# Editing a minibinder against NEDD8

The target was the human ubiquitin-like protein NEDD8.

Target sequence: MLIKVKTLTGKEIEIDIEPTDKVERIKERVEEKEGIPPQQQRLIYSGKQMNDEKTAADYKILGGSVLHLVLALRGG

Starting binder sequence: SGRERLIRWLQEAEPRIARAAGRDAAKARNGVKIVIKIVREVEEESEFEMLMDVFENLLHPFGIPDPDLKRRFRRYLEEWFREMQ

The two are predicted to dock like this:
């Protein structure tokens, strides 16, 4: 399913994921497109920071969902 | 509610944030709307540090060196989260 990852500056990328994909894998897809290491990424959906070991299905992510990407201040 | 006070403050601060962003004022205004959307969706106290990072990610890319904005955001956030269990 296709989802969007959007930054606060308005940059938007599209990635193809499966409901069973872990958030860790989603961050790897973001790294492939943006060059940002997964440990520096915070992915936010429905007002929650997503945990690496949970899946897209755990957060009820569907096709067309928008995730927000912010950079971790501590450099993770 | 503390959430609504923070949102109201963000809406009032938007012109100041937009002016500080200069050429990127429209992008900064859109960024404020994204911050407000995330704020409306937060339900858990554990998201305090995430919201601080979200606000920093609003200001940093536009080169907005305004520690007063960050301090006020934190104050409103602390008041709201104190009201949250």
């Amino acid at each position: 399913m296709l989802i969007k990852v959007k930054t606060l500056t308005g940059k938007e990328i599209e990635i193809d994921i499966e409901p069973t994909d872990k958030v860790e894998r989603i961050k790897e897809r973001v790294e492939e497109k943006e060059g940002i290491p997964p440990q520096q990424q915070r992915l936010i959906y429905s007002g929650k920071q997503m945990n690496d070991e949970k899946t897209a299905a755990d957060y009820k992510i569907l096709g067309g969902s928008v995730l927000h990407l912010v950079l971790a201040l501590r450099g993770g | 509610s503390g959430r609504e006070r923070l949102i109201r403050w963000l809406q009032e601060a938007e012109p100041r944030i937009a002016r500080a962003a200069g050429r990127d004022a429209a992008k900064a205004r859109n960024g404020v709307k994204i911050v407000i959307k995330i704020v409306r969706e937060v339900e858990e106290e554990s998201e305090f540090e995430m919201l601080m990072d979200v606000f920093e990610n609003l200001l940093h890319p536009f080169g907005i060196p305004d520690p007063d904005l960050k301090r006020r955001f934190r104050r409103y956030l602390e008041e709201w989260f104190r009201e949250m269990q």

Every structure here was computed, and every binding outcome was a prediction drawn from a modelled interface, not a measurement.

Trial 1. The binder mutant carrying Glu45→Val, Asp53→Asn and Asn57→Ala had enhanced predicted binding and became the incumbent, the design to be edited next. All three positions lay in helix 3. Asn53 still rested against target Arg42 but lost the aspartate's salt bridge. Ala57 gave up a hydrogen bond to the backbone of target Leu71 and only grazed that region, while position 45 had no lasting contact before or after. Binder Ile38 newly reached target Ile44. Better hydrophobic packing may have outweighed the polar losses, but the trial singled out no one edit.

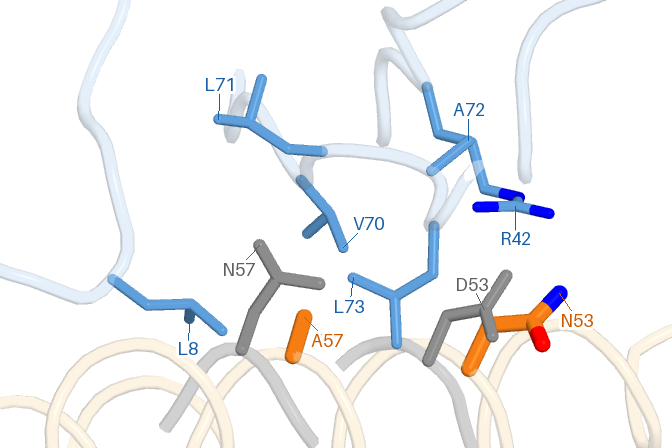
Asn57→Ala and Asp53→Asn, with old side chains gray, new ones orange, and target residues including Arg42, Val70 and Leu71 blue. Only one of the repeated predictions is pictured each time, with dashes for its possible hydrogen bonds; only those that persist from model to model count as bonds in the text.

Trial 2. With Ile34→Glu in place, the incumbent was predicted to be slightly outperformed, and the edit was carried forward. In helix 2, isoleucine had leaned on target Leu8 and His68. Glutamate instead formed a salt bridge with target Lys6 and a hydrogen bond to His68, and binder Asn30 and Gly31 gained hydrogen bonds to the backbone of target Leu8. A carboxylate apparently suited this polar rim of the hydrophobic surface.

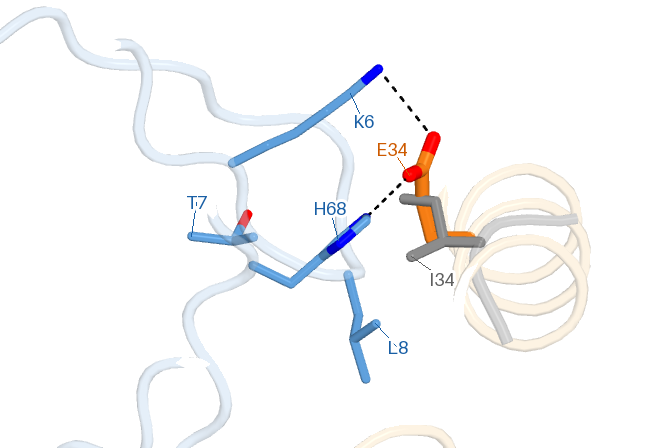
Ile34→Glu beside target Lys6, Leu8 and His68.

Trial 3. The variant with Glu34→Ile and Asn53→Asp was computed to be a looser binder than the incumbent and was dropped. Asp53 regained the salt bridge to target Arg42. Ile34 lay against target Lys6, Leu8 and His68 but could make neither of glutamate's polar bonds. One salt bridge had been traded for another, and the result suggested that they were not interchangeable.

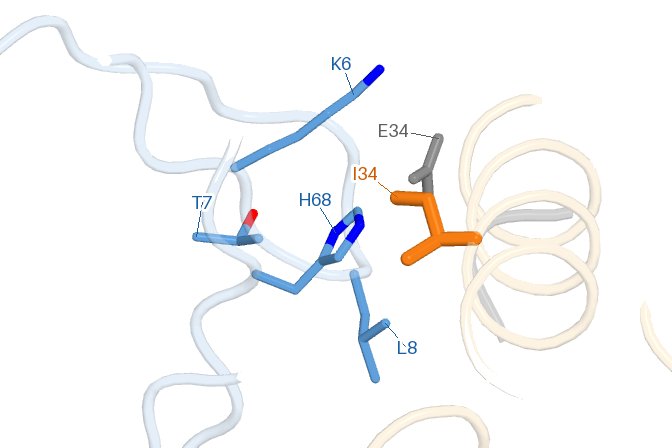
Glu34→Ile with target Lys6, Leu8 and His68.

Trial 4. The mutant bearing Glu49→Asp and Pro65→Asp showed enhanced binding in the model and took over as the incumbent. Neither position 49, in helix 3, nor position 65, in a loop, touched the target consistently in either form. Elsewhere, binder Met50 reached target Lys48 and binder Pro61 met target Thr9, while the two hydrogen bonds to target Leu8 and a salt bridge from binder Glu44 to target Lys48 disappeared. These mixed shifts did not explain the gain.

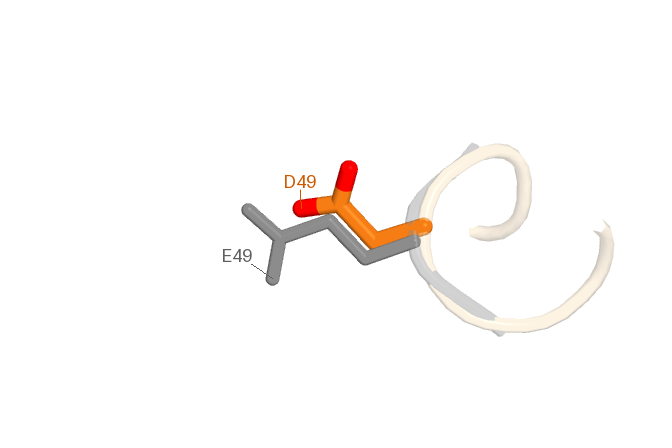
Glu49→Asp, with no target residue near enough to be drawn.

Trial 5. Set against Ile7→Val, Gly31→Ala and Glu34→Ile, the incumbent remained the better predicted binder. Position 7, in helix 1, stayed out of the interface, and Ala31 in helix 2 added a methyl contact with target Leu8. Ile34 again forfeited the bonds to target Lys6 and His68. That loss was a plausible cause, given trial 2, although the other edits may have contributed.

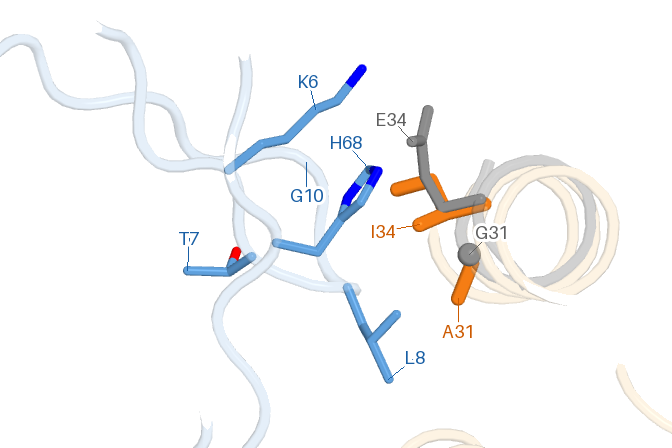
Glu34→Ile and Gly31→Ala near target Lys6, Leu8 and His68.

Trial 6. The Glu41→Asp variant was expected to bind about on par with the incumbent, which was retained. The shorter helix 2 side chain still touched target Ser46 but no longer hydrogen-bonded to the backbone of target Gly47. Either that bond mattered little, or the return of the salt bridge between binder Glu44 and target Lys48 offset its loss.

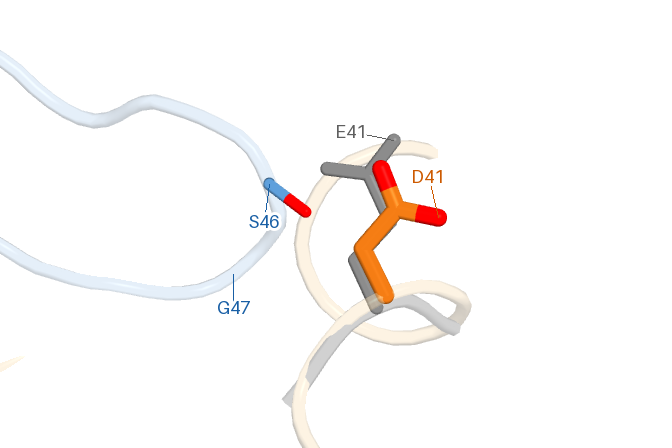
Glu41→Asp next to target Ser46 and Gly47.

Trial 7. In the Phe62→Gln mutant, predicted binding was greatly diminished, and the edit was discarded. The helix 3 phenylalanine had rested on target Thr9; with glutamine, the binder could not be placed reliably on the target. One contact seemed too little to account for this, so the aromatic ring may also have supported the binder's own fold.

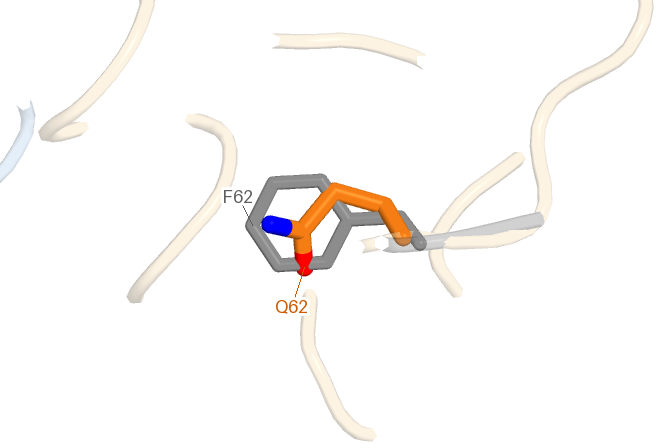
Phe62→Gln, with the old binder laid onto the new pose and no target residue near enough to be drawn.

Trial 8. When Asn53→Asp was made alone, the incumbent was predicted to be the better binder and stayed. Aspartate restored the salt bridge to target Arg42, but binder Glu34 lost its hydrogen bond to target His68, and binder Met50 and Phe62 parted from target Lys48 and Thr9, respectively. The ion pair perhaps failed to repay the cost of stripping water from the charge or of shifting the binder. This also suggested that Asn53 had contributed to the gain in trial 1.

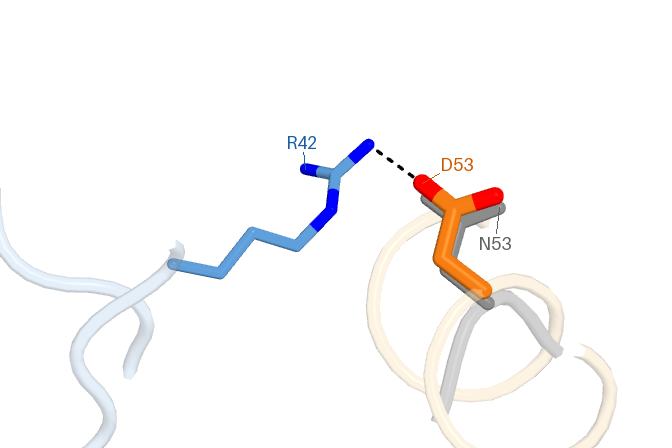
Asn53→Asp facing target Arg42.

Trial 9. The Asn30→Leu variant was modelled as binding more loosely than the incumbent and was set aside. Asparagine, in helix 2, had only brushed target Leu8 and Gly10, and leucine merely brushed Leu8. The edit thus seemed to add hydrophobic surface without burying it. The hydrogen bond from binder Glu34 to target His68 also lapsed.

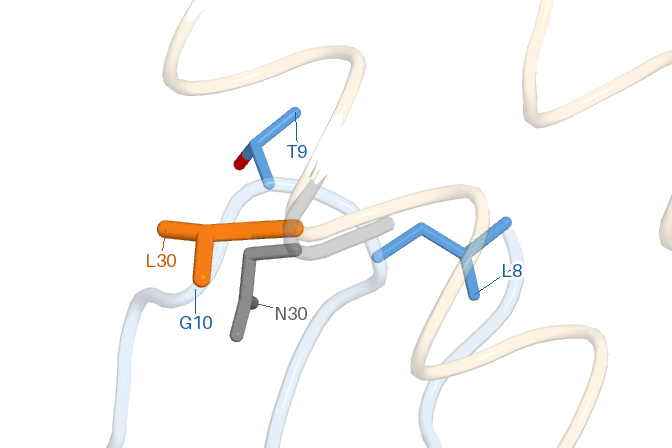
Asn30→Leu near target Leu8, Thr9 and Gly10.

Trial 10. The mutant combining Gly31→Phe, Glu34→Ser and Val35→Phe had sharply diminished predicted binding and was not kept. Phe31 settled against target Leu8, and Ser34 hydrogen-bonded to that residue's backbone, but the links to target Lys6 and His68 were gone. Phe35 found no stable partner on the target, and binder Asn53 left target Arg42. Two bulky rings may have displaced helix 2, compounding the loss of the carboxylate.

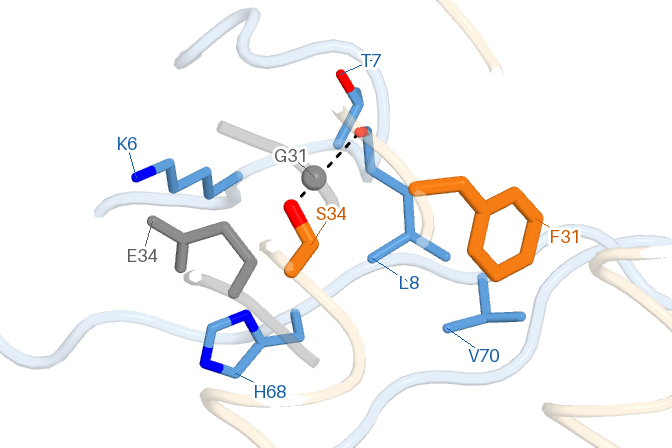
Glu34→Ser and Gly31→Phe with target Lys6, Leu8, His68 and Val70.

Trial 11. Faced with Glu41→Leu, Val42→Thr and Ala57→Phe, the incumbent held its place as the better computed binder. Leu41 lost the hydrogen bond to the backbone of target Gly47, though Thr42, in the adjoining loop, supplied another. Phe57 spread over target Val70, Leu71 and Leu73, yet binder Ile38 lost touch with target Ile44. The large ring may have gained its contacts at the expense of central packing, but its effect was not isolated.

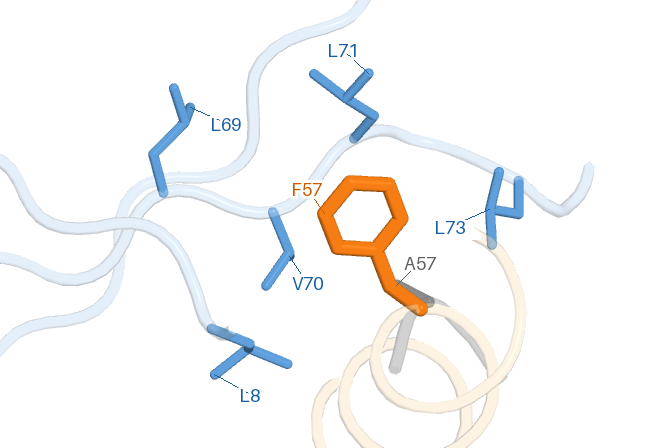
Ala57→Phe beside target Leu8, Val70, Leu71 and Leu73.

Trial 12. For the His60→Asp variant, the prediction was looser binding, so the incumbent stood. Both side chains, in helix 3, lay against target Leu73, but a small charged carboxylate was probably a poorer partner for leucine than the histidine ring. The neighbouring binder residues Pro61 and Phe62 also came away from target Thr9.

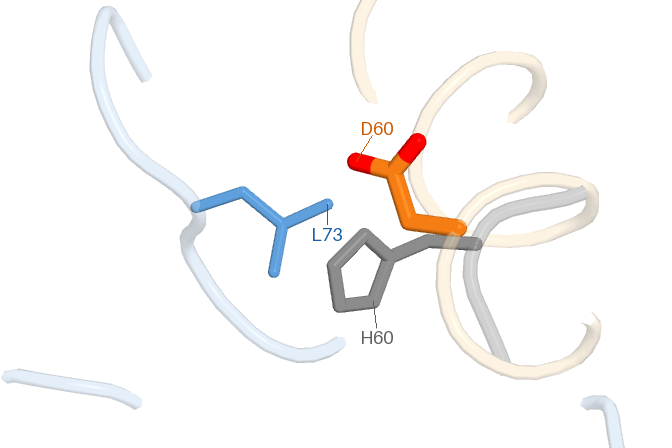
His60→Asp against target Leu73.

Trial 13. The mutant with Glu41→Asn and Met50→Ile showed diminished modelled binding and was dropped. Asn41 lost the hydrogen bond to target Gly47, a loss tolerated in trial 6. Ile50, in helix 3, kept contact with target Ile44 and Gln49 but exchanged target Lys48 for Arg42, and binder His60 and Phe62 lost their contacts. Branched isoleucine may have fitted less well than flexible methionine, although neither edit was tested alone.

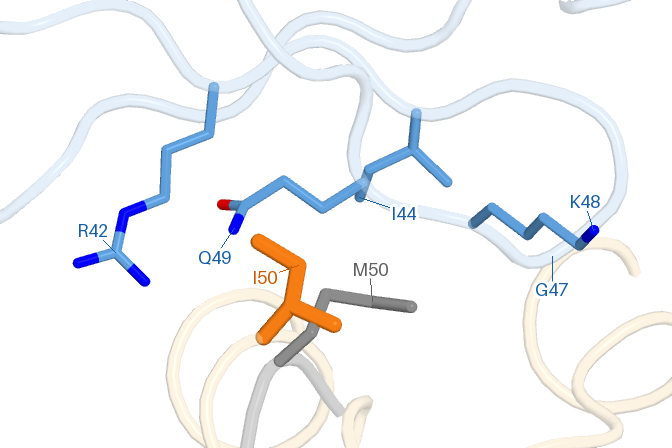
Met50→Ile among target Arg42, Ile44, Lys48 and Gln49.

Trial 14. When Ile38→Thr and Asn53→Trp went in together, the incumbent remained by far the better predicted binder. Ile38, in helix 2, had spanned target Ile44 and His68, and Asn53 had adjoined target Arg42. The variant gave no trustworthy complex from which to read new contacts. Threonine may have weakened the hydrophobic centre, tryptophan may have been too large, or both.

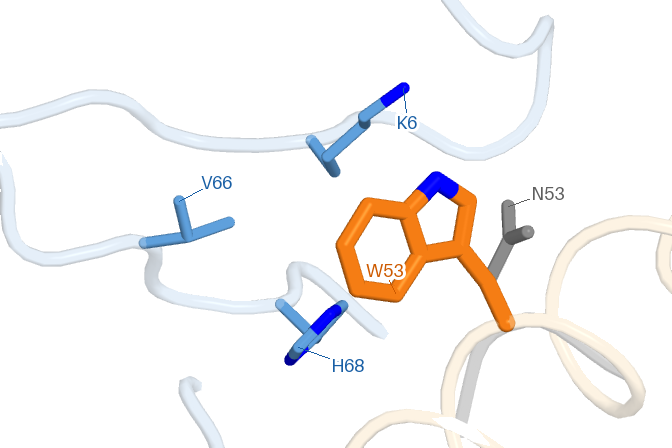
Asn53→Trp with target Lys6, Val66 and His68, the old binder laid onto the new pose.

Trial 15. The variant carrying Gly31→Leu, Glu34→Ser and Phe62→Ser was expected to bind far more loosely than the incumbent and was discarded. Its placement on the target was uncertain. The edits had removed the carboxylate that engaged target Lys6 and His68 and the ring that met target Thr9, while adding bulk near target Leu8. The result echoed trials 7 and 10 but could not be assigned to one edit.

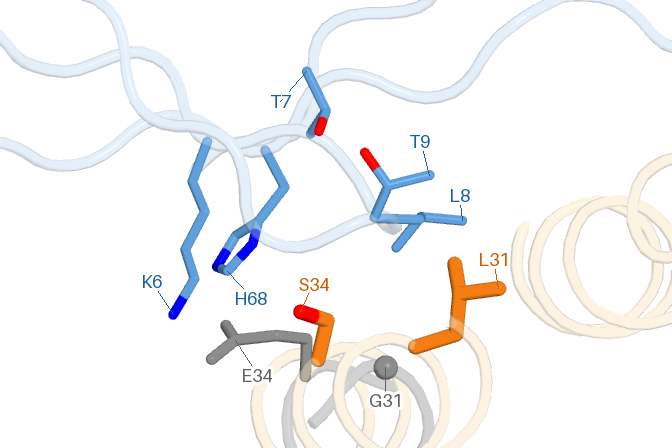
Glu34→Ser and Gly31→Leu near target Lys6, Leu8, Thr9 and His68.

Trial 16. In the Pro61→Gln mutant, computed binding was slightly diminished, and the edit was not adopted. Glutamine kept this helix 3 position in contact with target Thr9. The small penalty may have been indirect, since binder Glu34 lost its hydrogen bond to target His68 and binder Val54 drew away from target Val70.

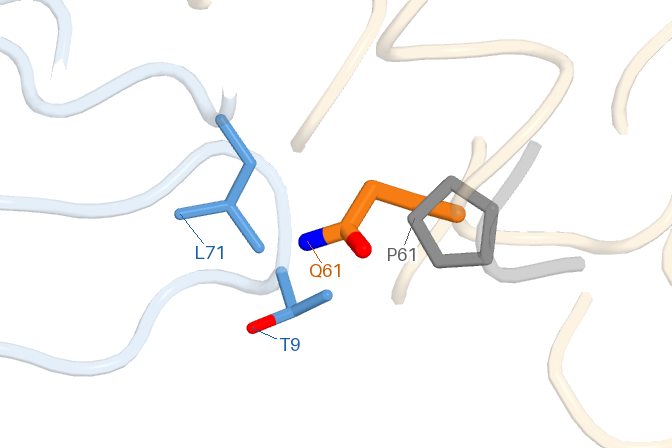
Pro61→Gln beside target Thr9 and Leu71.

Trial 17. With Pro61→Tyr, the incumbent was roughly matched in predicted binding and was retained. Tyrosine kept the contact with target Thr9, extended to target Leu8 and Leu71, and hydrogen-bonded to the latter's backbone. Binder Val54 and Leu58 also reached target Leu8. The contacts did not explain why this broader interface brought no gain.

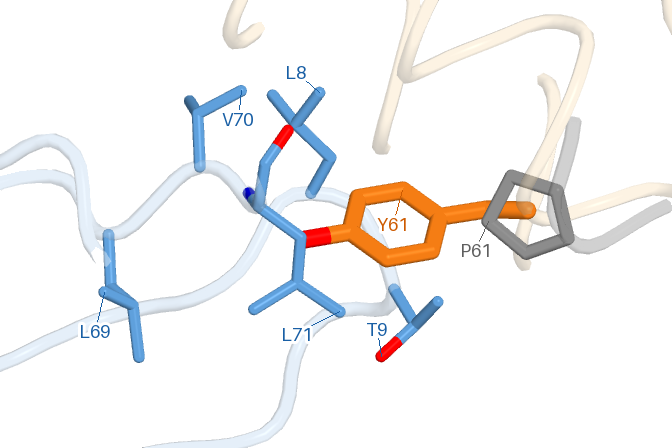
Pro61→Tyr with target Leu8, Thr9 and Leu71.

The best design overall came from trial 4 and was predicted to bind far better than the starting binder. It carried Ile34→Glu, Glu45→Val, Glu49→Asp, Asp53→Asn, Asn57→Ala and Pro65→Asp.

Final binder sequence: SGRERLIRWLQEAEPRIARAAGRDAAKARNGVKEVIKIVREVEEVSEFDMLMNVFEALLHPFGIDDPDLKRRFRRYLEEWFREMQ

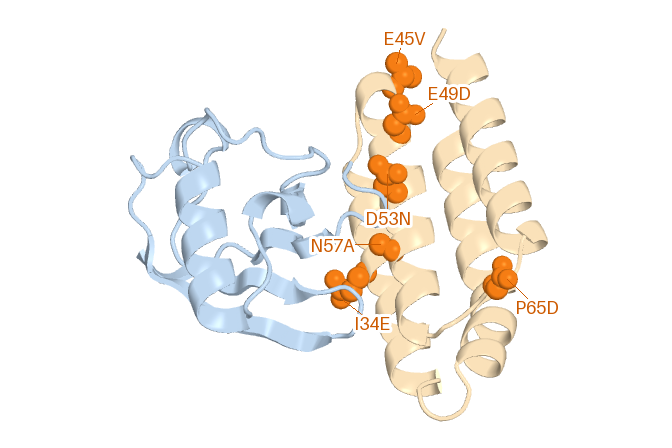
The whole final complex, with the target pale blue, the binder pale orange, and side chains that differ from the start as orange spheres.

The predictions favored a binder that laid helices 2 and 3 across NEDD8's hydrophobic surface. Nonpolar Ile38 and Met50 of the binder covered target Ile44, and binder Val54 met target Val70, although none was edited alone. Single edits gave firmer guidance at the rim. They favored an acidic Glu34 opposite target Lys6 and His68 by a slight margin, a neutral Asn53 over aspartate beside target Arg42, His60 over aspartate against target Leu73, and, most strongly, an aromatic Phe62 over glutamine near target Thr9. Binder Val45, Ala57, Asp49 and Asp65 arrived in favorable combinations, and their individual worth remained unknown.

Binder position 41 tolerated a shorter acid, and position 61 accepted tyrosine as readily as proline. The predictions disfavored leucine at position 30 and the combinations that put bulky residues at 31, 35, 53 or 57. Against this target, an extra salt bridge or a wider contact was not in itself enough to improve predicted binding.